The target is a peptidase from Williamsia, or possibly one domain of it. The site for its 71-residue minibinder spans helices, neighbouring loops and a little strand surface, mixing nonpolar side chains with charged ones.

Target sequence: MRLFLTCLGVDGHDDLLVSVTGRGATIGVVLNAIDDRPSDRALAGEIEHGEMTRLGLRPVEIDLREPADVARLATVDAIWVRGGNTFALRSAMAAHGADTVIARRIGDGSLGYAGYSAGAAVLAPDITVVAAVDDPSVVAAPIMSGLGVLDRPLIPHVDGTYAEGAACTELSRRLSSEGVSHHALRDGEALVTLGGHLRRVAGR

Starting binder sequence: FFSYEHFAELIRRRFAGFIPMMPEEKQPNARRQFDEEMAKFEEKFKKESDGAKILELFKDLYAKGKAMLSQ

Predicted complex (target, then binder):
Amino acid sequence: MRLFLTCLGVDGHDDLLVSVTGRGATIGVVLNAIDDRPSDRALAGEIEHGEMTRLGLRPVEIDLREPADVARLATVDAIWVRGGNTFALRSAMAAHGADTVIARRIGDGSLGYAGYSAGAAVLAPDITVVAAVDDPSVVAAPIMSGLGVLDRPLIPHVDGTYAEGAACTELSRRLSSEGVSHHALRDGEALVTLGGHLRRVAGR
Amino acid sequence: FFSYEHFAELIRRRFAGFIPMMPEEKQPNARRQFDEEMAKFEEKFKKESDGAKILELFKDLYAKGKAMLSQ
Repeated sequence: MRLFLTCLGVDGHDDLLVSVTGRGATIGVVLNAIDDRPSDRALAGEIEHGEMTRLGLRPVEIDLREPADVARLATVDAIWVRGGNTFALRSAMAAHGADTVIARRIGDGSLGYAGYSAGAAVLAPDITVVAAVDDPSVVAAPIMSGLGVLDRPLIPHVDGTYAEGAACTELSRRLSSEGVSHHALRDGEALVTLGGHLRRVAGR
Repeated sequence: FFSYEHFAELIRRRFAGFIPMMPEEKQPNARRQFDEEMAKFEEKFKKESDGAKILELFKDLYAKGKAMLSQ
């Protein structure tokens, strides 16, 4: 299992991202966490492709709403999953069975999974708690299960100074007070594995 | 977990990450130009609440950043 999980983009962990994805890898860029914001998609895509190109990777968009793109998930070396609304992302992952392919290929080690914010949080067993921060009504029938790659919720942006940081911090505090084990990921931190235990890497 | 503050930070990092890849003699001017454009953007962004107008600010910032990289 190869994972690179952050709060906001690469968060300065260039070498760790490349270690998870592979040098010169073909990387599927997944923008479906912003499906509820179609006007922002083109610019967001340019930003994410530019970042992958800067790292020496070969980005190609994988739009999970398109069956032909989902078929490509069988052969790409890695994916880069953008943040946004976790319920929009989860629904797109279910639409043509991408969730099954991604989970299988993470599990057998054939796919490097890199994602931030919603792209990290979606790997939980259950994403119901994320409704405290993300609006599930952006989709008609929101899915409350995650991909189950992680054994607990991941809450990004904990102690963050940006707009949603307060809500994420309060959510993490609530889970802790209820005895619910979770990954509380702060801006700048990375949660990484190359096949061993999941390790927290401090912000740079 | 979408916010326009996060989106602005991603744009800032994209262009800041490319400046070291420019010819060394161009880097000081590029850093100064980028810092100036970011400061102008931040002042407008703080005052704006309309989503369509905010997107226009982002498109303008991104276009200026691309022009800077093409010099």

Every verdict on binding comes from a computed assessment of a predicted structure, so neither the structures nor the outcomes are measured. Each step makes one swap in the best design so far, called the reference.

Q: What happens on changing the binder's glutamate 5 to methionine, in its first helix?

A: The swap is predicted to be strongly deleterious. Glu5 rests against target Tyr162, whereas the methionine variant cannot be placed on the target with confidence. Methionine can also pack against a ring, so the missing charge or polarity may be the problem. The starting design remains the reference.

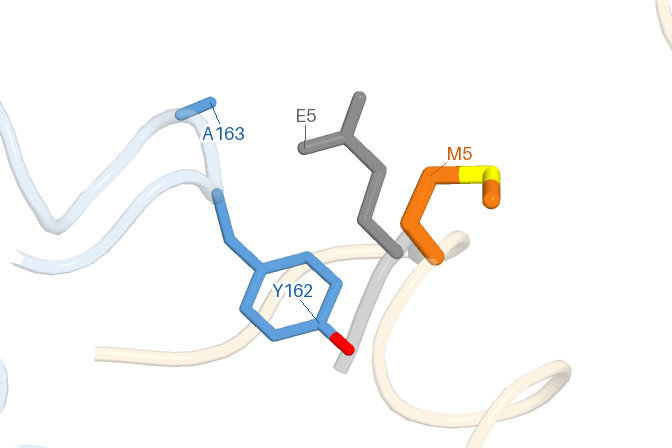
Glutamate 5 to methionine near target Tyr162 and Ala163, with the old side chain in gray, the new one in orange and target residues in blue. Throughout, dashed lines are the polar contacts of just the one model drawn; the text follows the consensus of the predictions, so the two can differ.

Q: How does lysine 59 to tyrosine fare in the binder's third helix?

A: It brings a large predicted loss. Lys59 only grazes target Leu43, yet with tyrosine no reliable binding arrangement emerges. So slight a contact does not explain the result, and lysine stays.

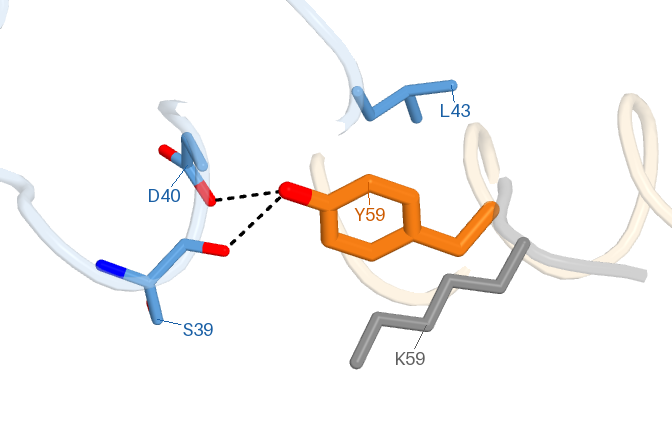
Lysine 59 to tyrosine, with target Ser39, Asp40 and Leu43.

Q: What about serine 3 to valine, in the binder's opening loop?

A: This is predicted to diminish binding sharply. Ser3 hydrogen-bonds to target Glu164, and the variant has no dependable placement. Valine replaces the hydroxyl with a branched nonpolar group, which probably suits this acidic neighbour poorly. Serine is kept.

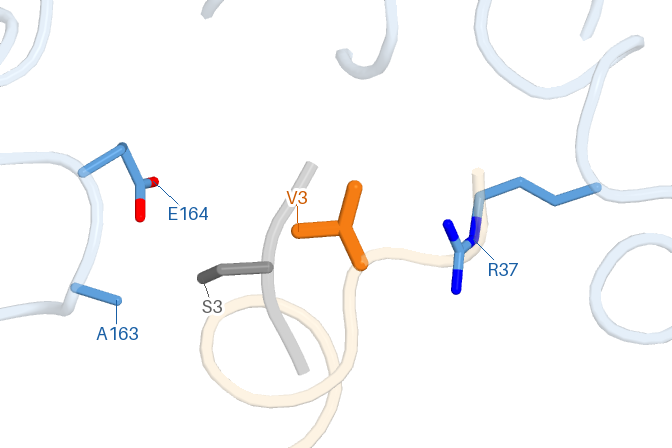
Serine 3 to valine, overlaid on the reference pose, with target Arg37, Ala163 and Glu164.

Q: In the same loop, what does phenylalanine 1 to tyrosine do?

A: The predicted loss is large. Phe1 nestles among target residues including Ala118, Val130, Val133, Pro156, His157 and Cys168, with backbone hydrogen bonds linking it to Gly84 and Asp134. The variant's position on the target is uncertain. Tyrosine adds only a hydroxyl, suggesting that this largely nonpolar pocket lacks either room or a partner for it. Phe1 stays.

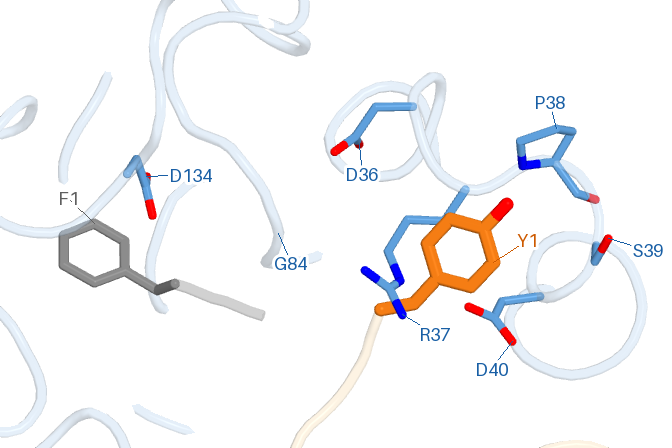
Phenylalanine 1 to tyrosine, overlaid on the reference pose, with target residues including Arg37, Asp40, Gly84 and Asp134.

Q: What follows from arginine 13 to valine, in the first helix?

A: Binding is predicted to diminish greatly. Arg13 forms a salt bridge with target Asp11 and a hydrogen bond to the backbone of target Leu8. Valine's side chain can make neither, and no convincing complex is modelled. Those bonds may matter, but so may valine's branched shape, which suits helices poorly. The reference is unchanged.

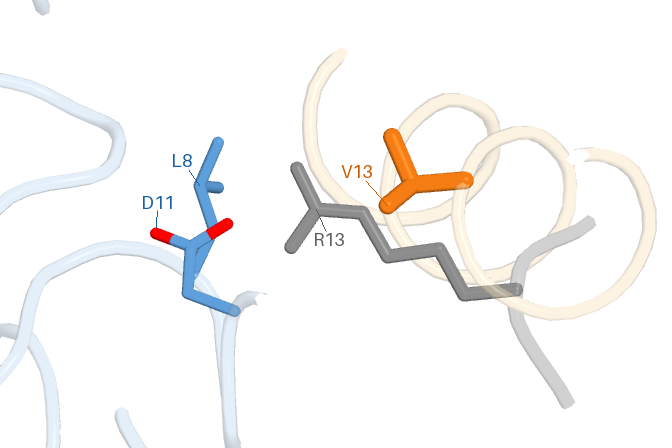
Arginine 13 to valine, with target Leu8 and Asp11.

Q: How does the design respond to glycine 51 to glutamate, in the third helix?

A: This step is predicted to be beneficial. Gly51 has no consistent contact with the target, while the binder's new Glu51 forms a salt bridge with target Arg37. That charge pair is the likely reason, and replacing flexible glycine may also steady the helix. The variant becomes the reference.

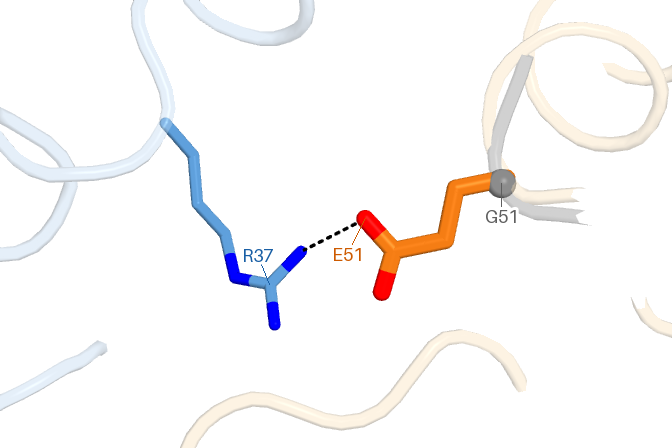
Glycine 51 to glutamate, with target Arg37.

Q: What is the effect of serine 3 to phenylalanine?

A: It is predicted to be deleterious. In this reference, Ser3 only brushes target Ala163 and Glu164. Phe3 leans on target Tyr162, while binder Glu9 loses its contact with that ring and binder Tyr62 gains a hydrogen bond to the backbone of target Glu46. Together with the valine result, this suggests that position 3 prefers something small and polar. Serine remains.

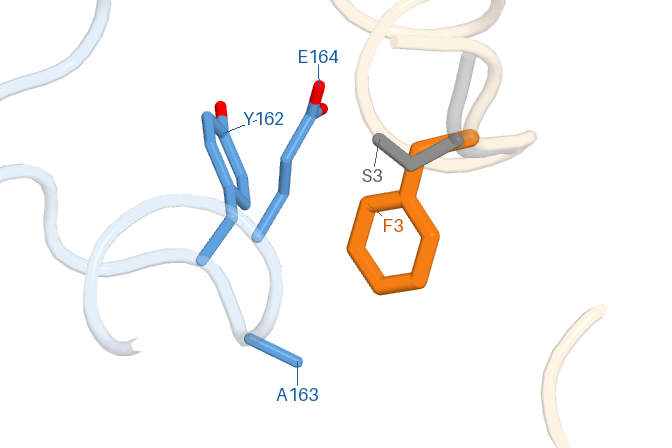
Serine 3 to phenylalanine, with target Tyr162, Ala163 and Glu164.

Q: And phenylalanine 7 to methionine, in the first helix?

A: The swap is predicted to boost binding. Phe7 presses against target Asp40, Leu43, Ala44 and Ile47, whereas Met7 touches these and Arg82 only lightly. Elsewhere, binder Phe58 now meets target Leu43, and binder Tyr62 hydrogen-bonds to the backbone of target Glu46. A flexible chain in place of a rigid ring may let the third helix settle against the target. Met7 is carried forward.

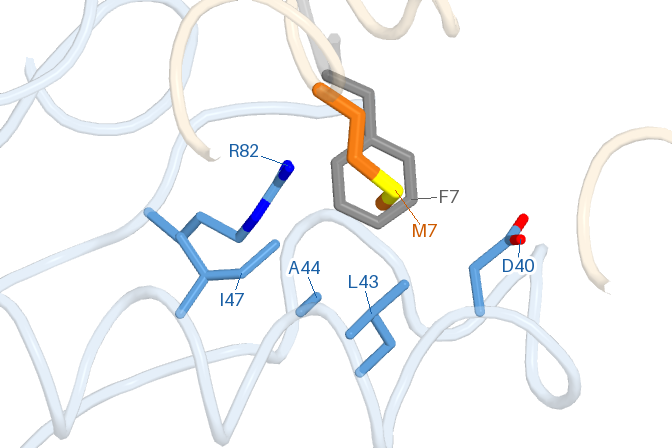
Phenylalanine 7 to methionine, with target Asp40, Leu43, Ala44, Ile47 and Arg82.

Q: What comes of arginine 13 to tyrosine?

A: The prediction is neutral. Tyr13 lies against target Asp11, giving up arginine's salt bridge there and its hydrogen bond to target Leu8. Those bonds therefore look dispensable in this reference, and their loss alone is unlikely to explain the valine result. Arg13 is retained.

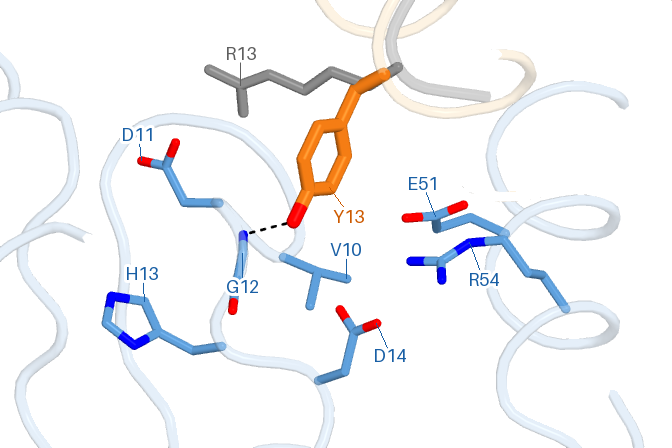
Arginine 13 to tyrosine, with target residues including Asp11, Glu51 and Arg54.

Q: Where does glutamate 5 to tryptophan lead?

A: It leads to a predicted loss. Glu5 now hydrogen-bonds to the backbone of target Ala163, and Trp5 trades that bond for packing against target Tyr162. With methionine also disfavored, a polar, acidic side chain seems to suit this spot better than a hydrophobic one. The swap is dropped.

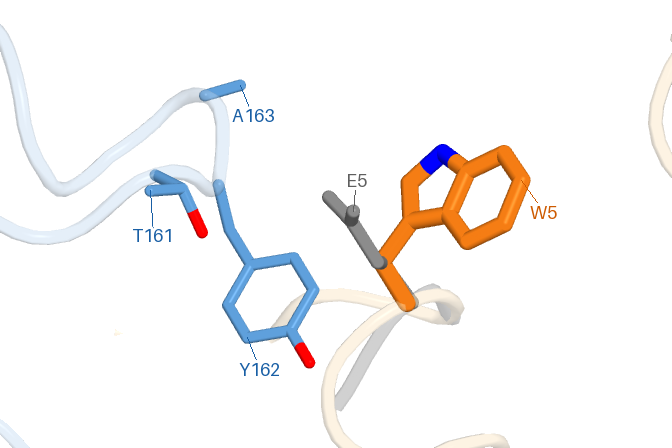
Glutamate 5 to tryptophan, with target Thr161, Tyr162 and Ala163.

Q: What does leucine 10 to serine do in the first helix?

A: It is predicted to be highly deleterious. Leu10 sits against target Leu8, while the short, polar Ser10 merely skims target Ile47. Binder Glu9 and Arg13 also lose their contacts with Leu8, although binder Arg14 gains one with target Glu51. Leucine's nonpolar bulk appears to hold this stretch of helix against the target loop, and it stays.

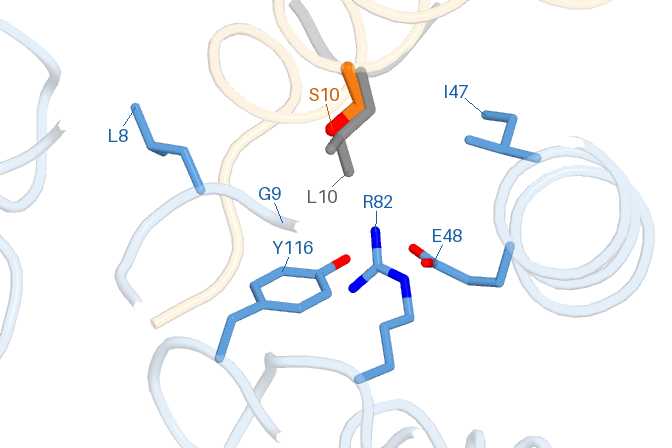
Leucine 10 to serine, with target residues including Leu8, Gly9 and Ile47.

Q: How does tyrosine 4 to asparagine fare, at the start of that helix?

A: Predicted binding is about the same. Tyr4 hydrogen-bonds to target Arg37 and Asp40 and rests against the latter, while Asn4 scarcely reaches Arg37. The contacts do not explain why losing so much costs so little. The reference keeps tyrosine.

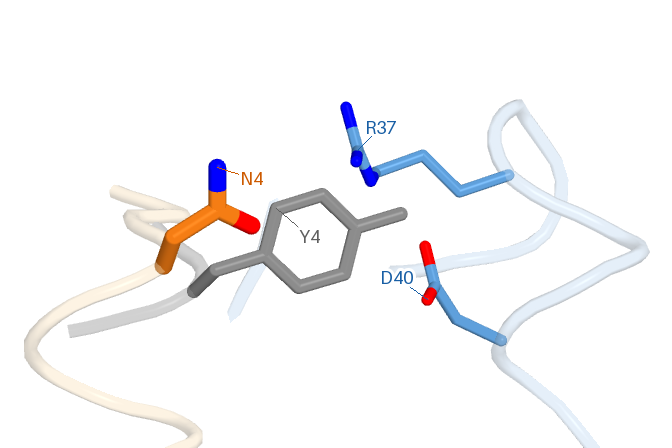
Tyrosine 4 to asparagine, with target Arg37 and Asp40.

Q: What about phenylalanine 58 to leucine, in the third helix?

A: This step gives a predicted gain. Leu58 touches target Leu43 more lightly than Phe58 does, but binder Met7 now packs against target Leu43 and Ala44. The smaller side chain may leave methionine room to settle, so a swap's value can lie in what its neighbours do. Leu58 joins the reference.

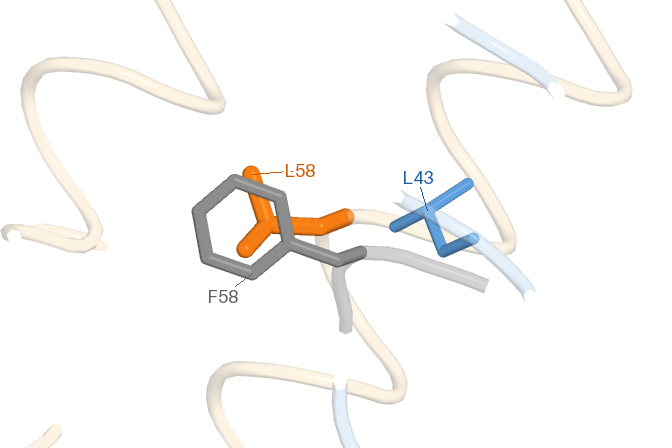
Phenylalanine 58 to leucine, with target Leu43.

Q: What happens with phenylalanine 18 to tyrosine, further along the first helix?

A: The swap is predicted to be neutral. Both rings lie against target Arg54, and tyrosine adds hydrogen bonds to the backbone of target Gly50 and Arg54. These may simply replace bonds to water, for little net benefit. Phe18 remains.

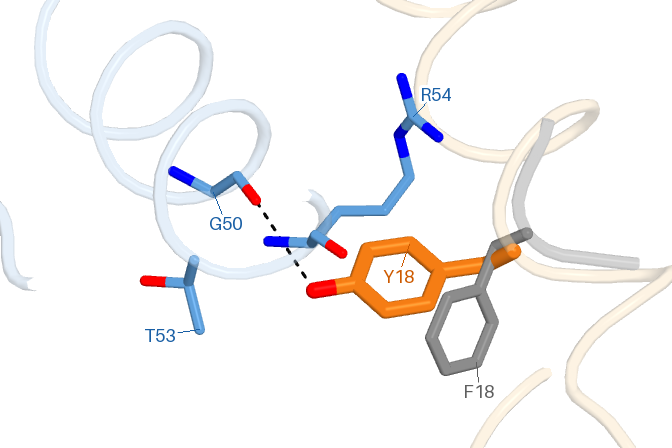
Phenylalanine 18 to tyrosine, with target Gly50, Thr53 and Arg54.

Q: One helical turn earlier, what does arginine 14 to glutamine do?

A: It is predicted to boost binding. Both side chains pack against target Gly50, but the hydrogen bond moves from the backbone of Gly50 to that of target Ile47. The shorter, neutral amide may fit this helix more closely, and it removes a positive charge near target Arg54. Gln14 is carried forward.

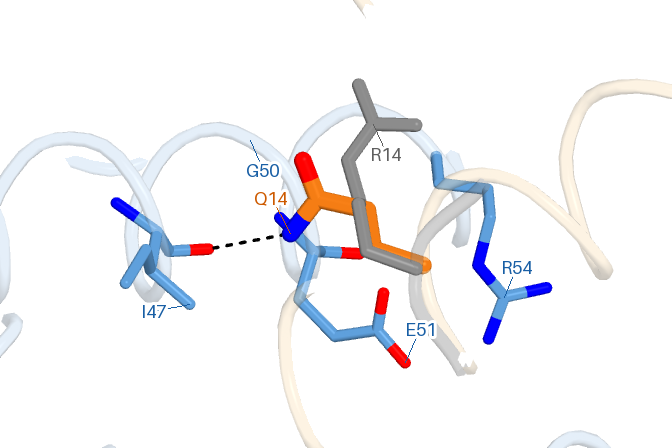
Arginine 14 to glutamine, with target Ile47, Gly50, Glu51 and Arg54.

Q: How does the design respond to glutamate 9 to lysine, in the first helix?

A: Little change in binding is predicted. Lys9 keeps the contact with target Leu8 and adds packing and a hydrogen bond with target Tyr162. Since opposite charges do about equally well, their shared hydrocarbon stem may matter more than the tip. Glu9 stays.

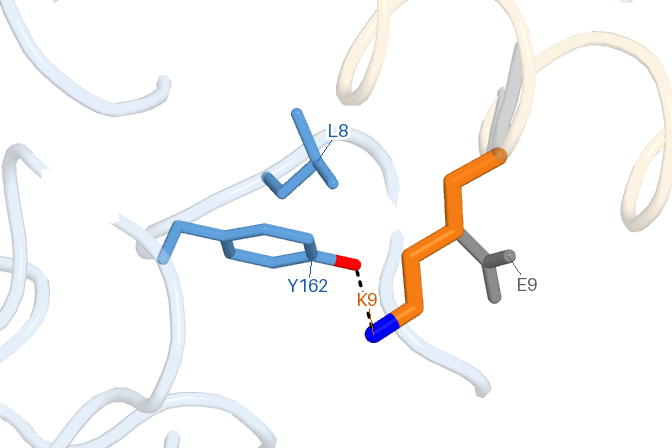
Glutamate 9 to lysine, with target Leu8 and Tyr162.

Q: What is the effect of arginine 13 to aspartate?

A: It is predicted to be neutral. Arginine's bonds to target Leu8 and Asp11 disappear, and Asp13 puts a negative charge close to Asp11, which should be unfavorable. A new contact between binder Gln14 and target Glu51 may compensate, though the contacts do not fully explain the tolerance. The reference keeps Arg13.

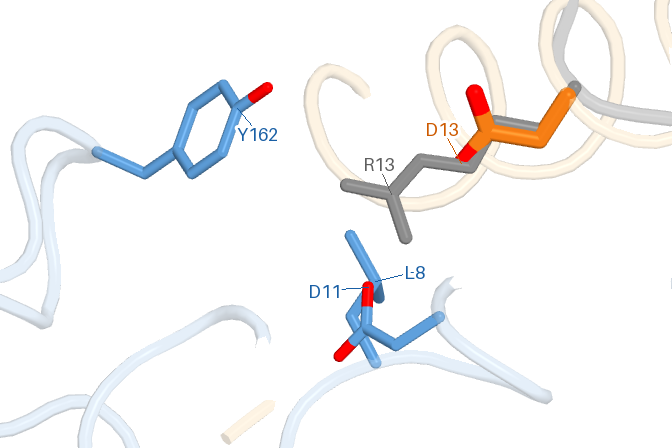
Arginine 13 to aspartate, with target Leu8, Asp11 and Tyr162.

The best design overall combines glycine 51 to glutamate, phenylalanine 7 to methionine, phenylalanine 58 to leucine and arginine 14 to glutamine. It shows a large predicted gain over the start, and its interface is modelled with confidence.

Final binder sequence: FFSYEHMAELIRRQFAGFIPMMPEEKQPNARRQFDEEMAKFEEKFKKESDEAKILELLKDLYAKGKAMLSQ

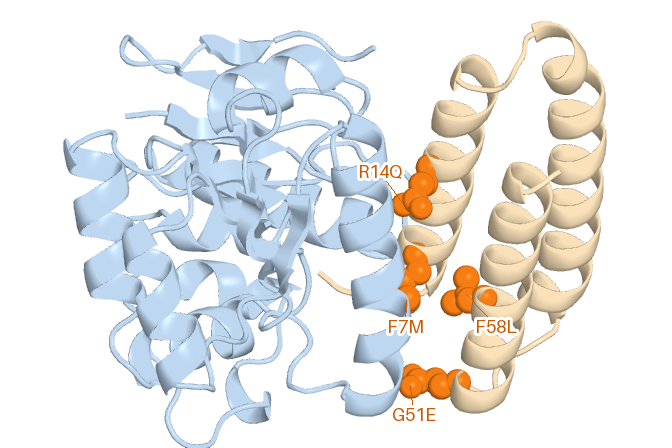
The final complex, with the target in pale blue, the binder in pale orange and side chains that differ from the start as orange spheres.

The predictions favor a binder anchored by nonpolar side chains, with Phe1 in the pocket around target Val130, Val133 and Pro156, and Leu10 against target Leu8. Near target Leu43, they prefer methionine at binder position 7 and leucine at 58 to phenylalanine. They also favor glutamate at 51 to pair with target Arg37, and glutamine at 14 to reach the backbone of target Ile47. Binder Phe2, His6, Ile11, Leu55, Tyr62 and Lys66 also line the modelled interface, but no swap tests them.

Binder positions 4, 9 and 18 accept the alternatives tried, and position 13 accepts tyrosine or aspartate, so a hydrogen bond gained or lost is a poor guide by itself. The predictions argue against tyrosine at 1 or 59, serine at 10, valine at 13, and hydrophobic replacements for Ser3 and Glu5, where small polar and acidic side chains, respectively, are favored.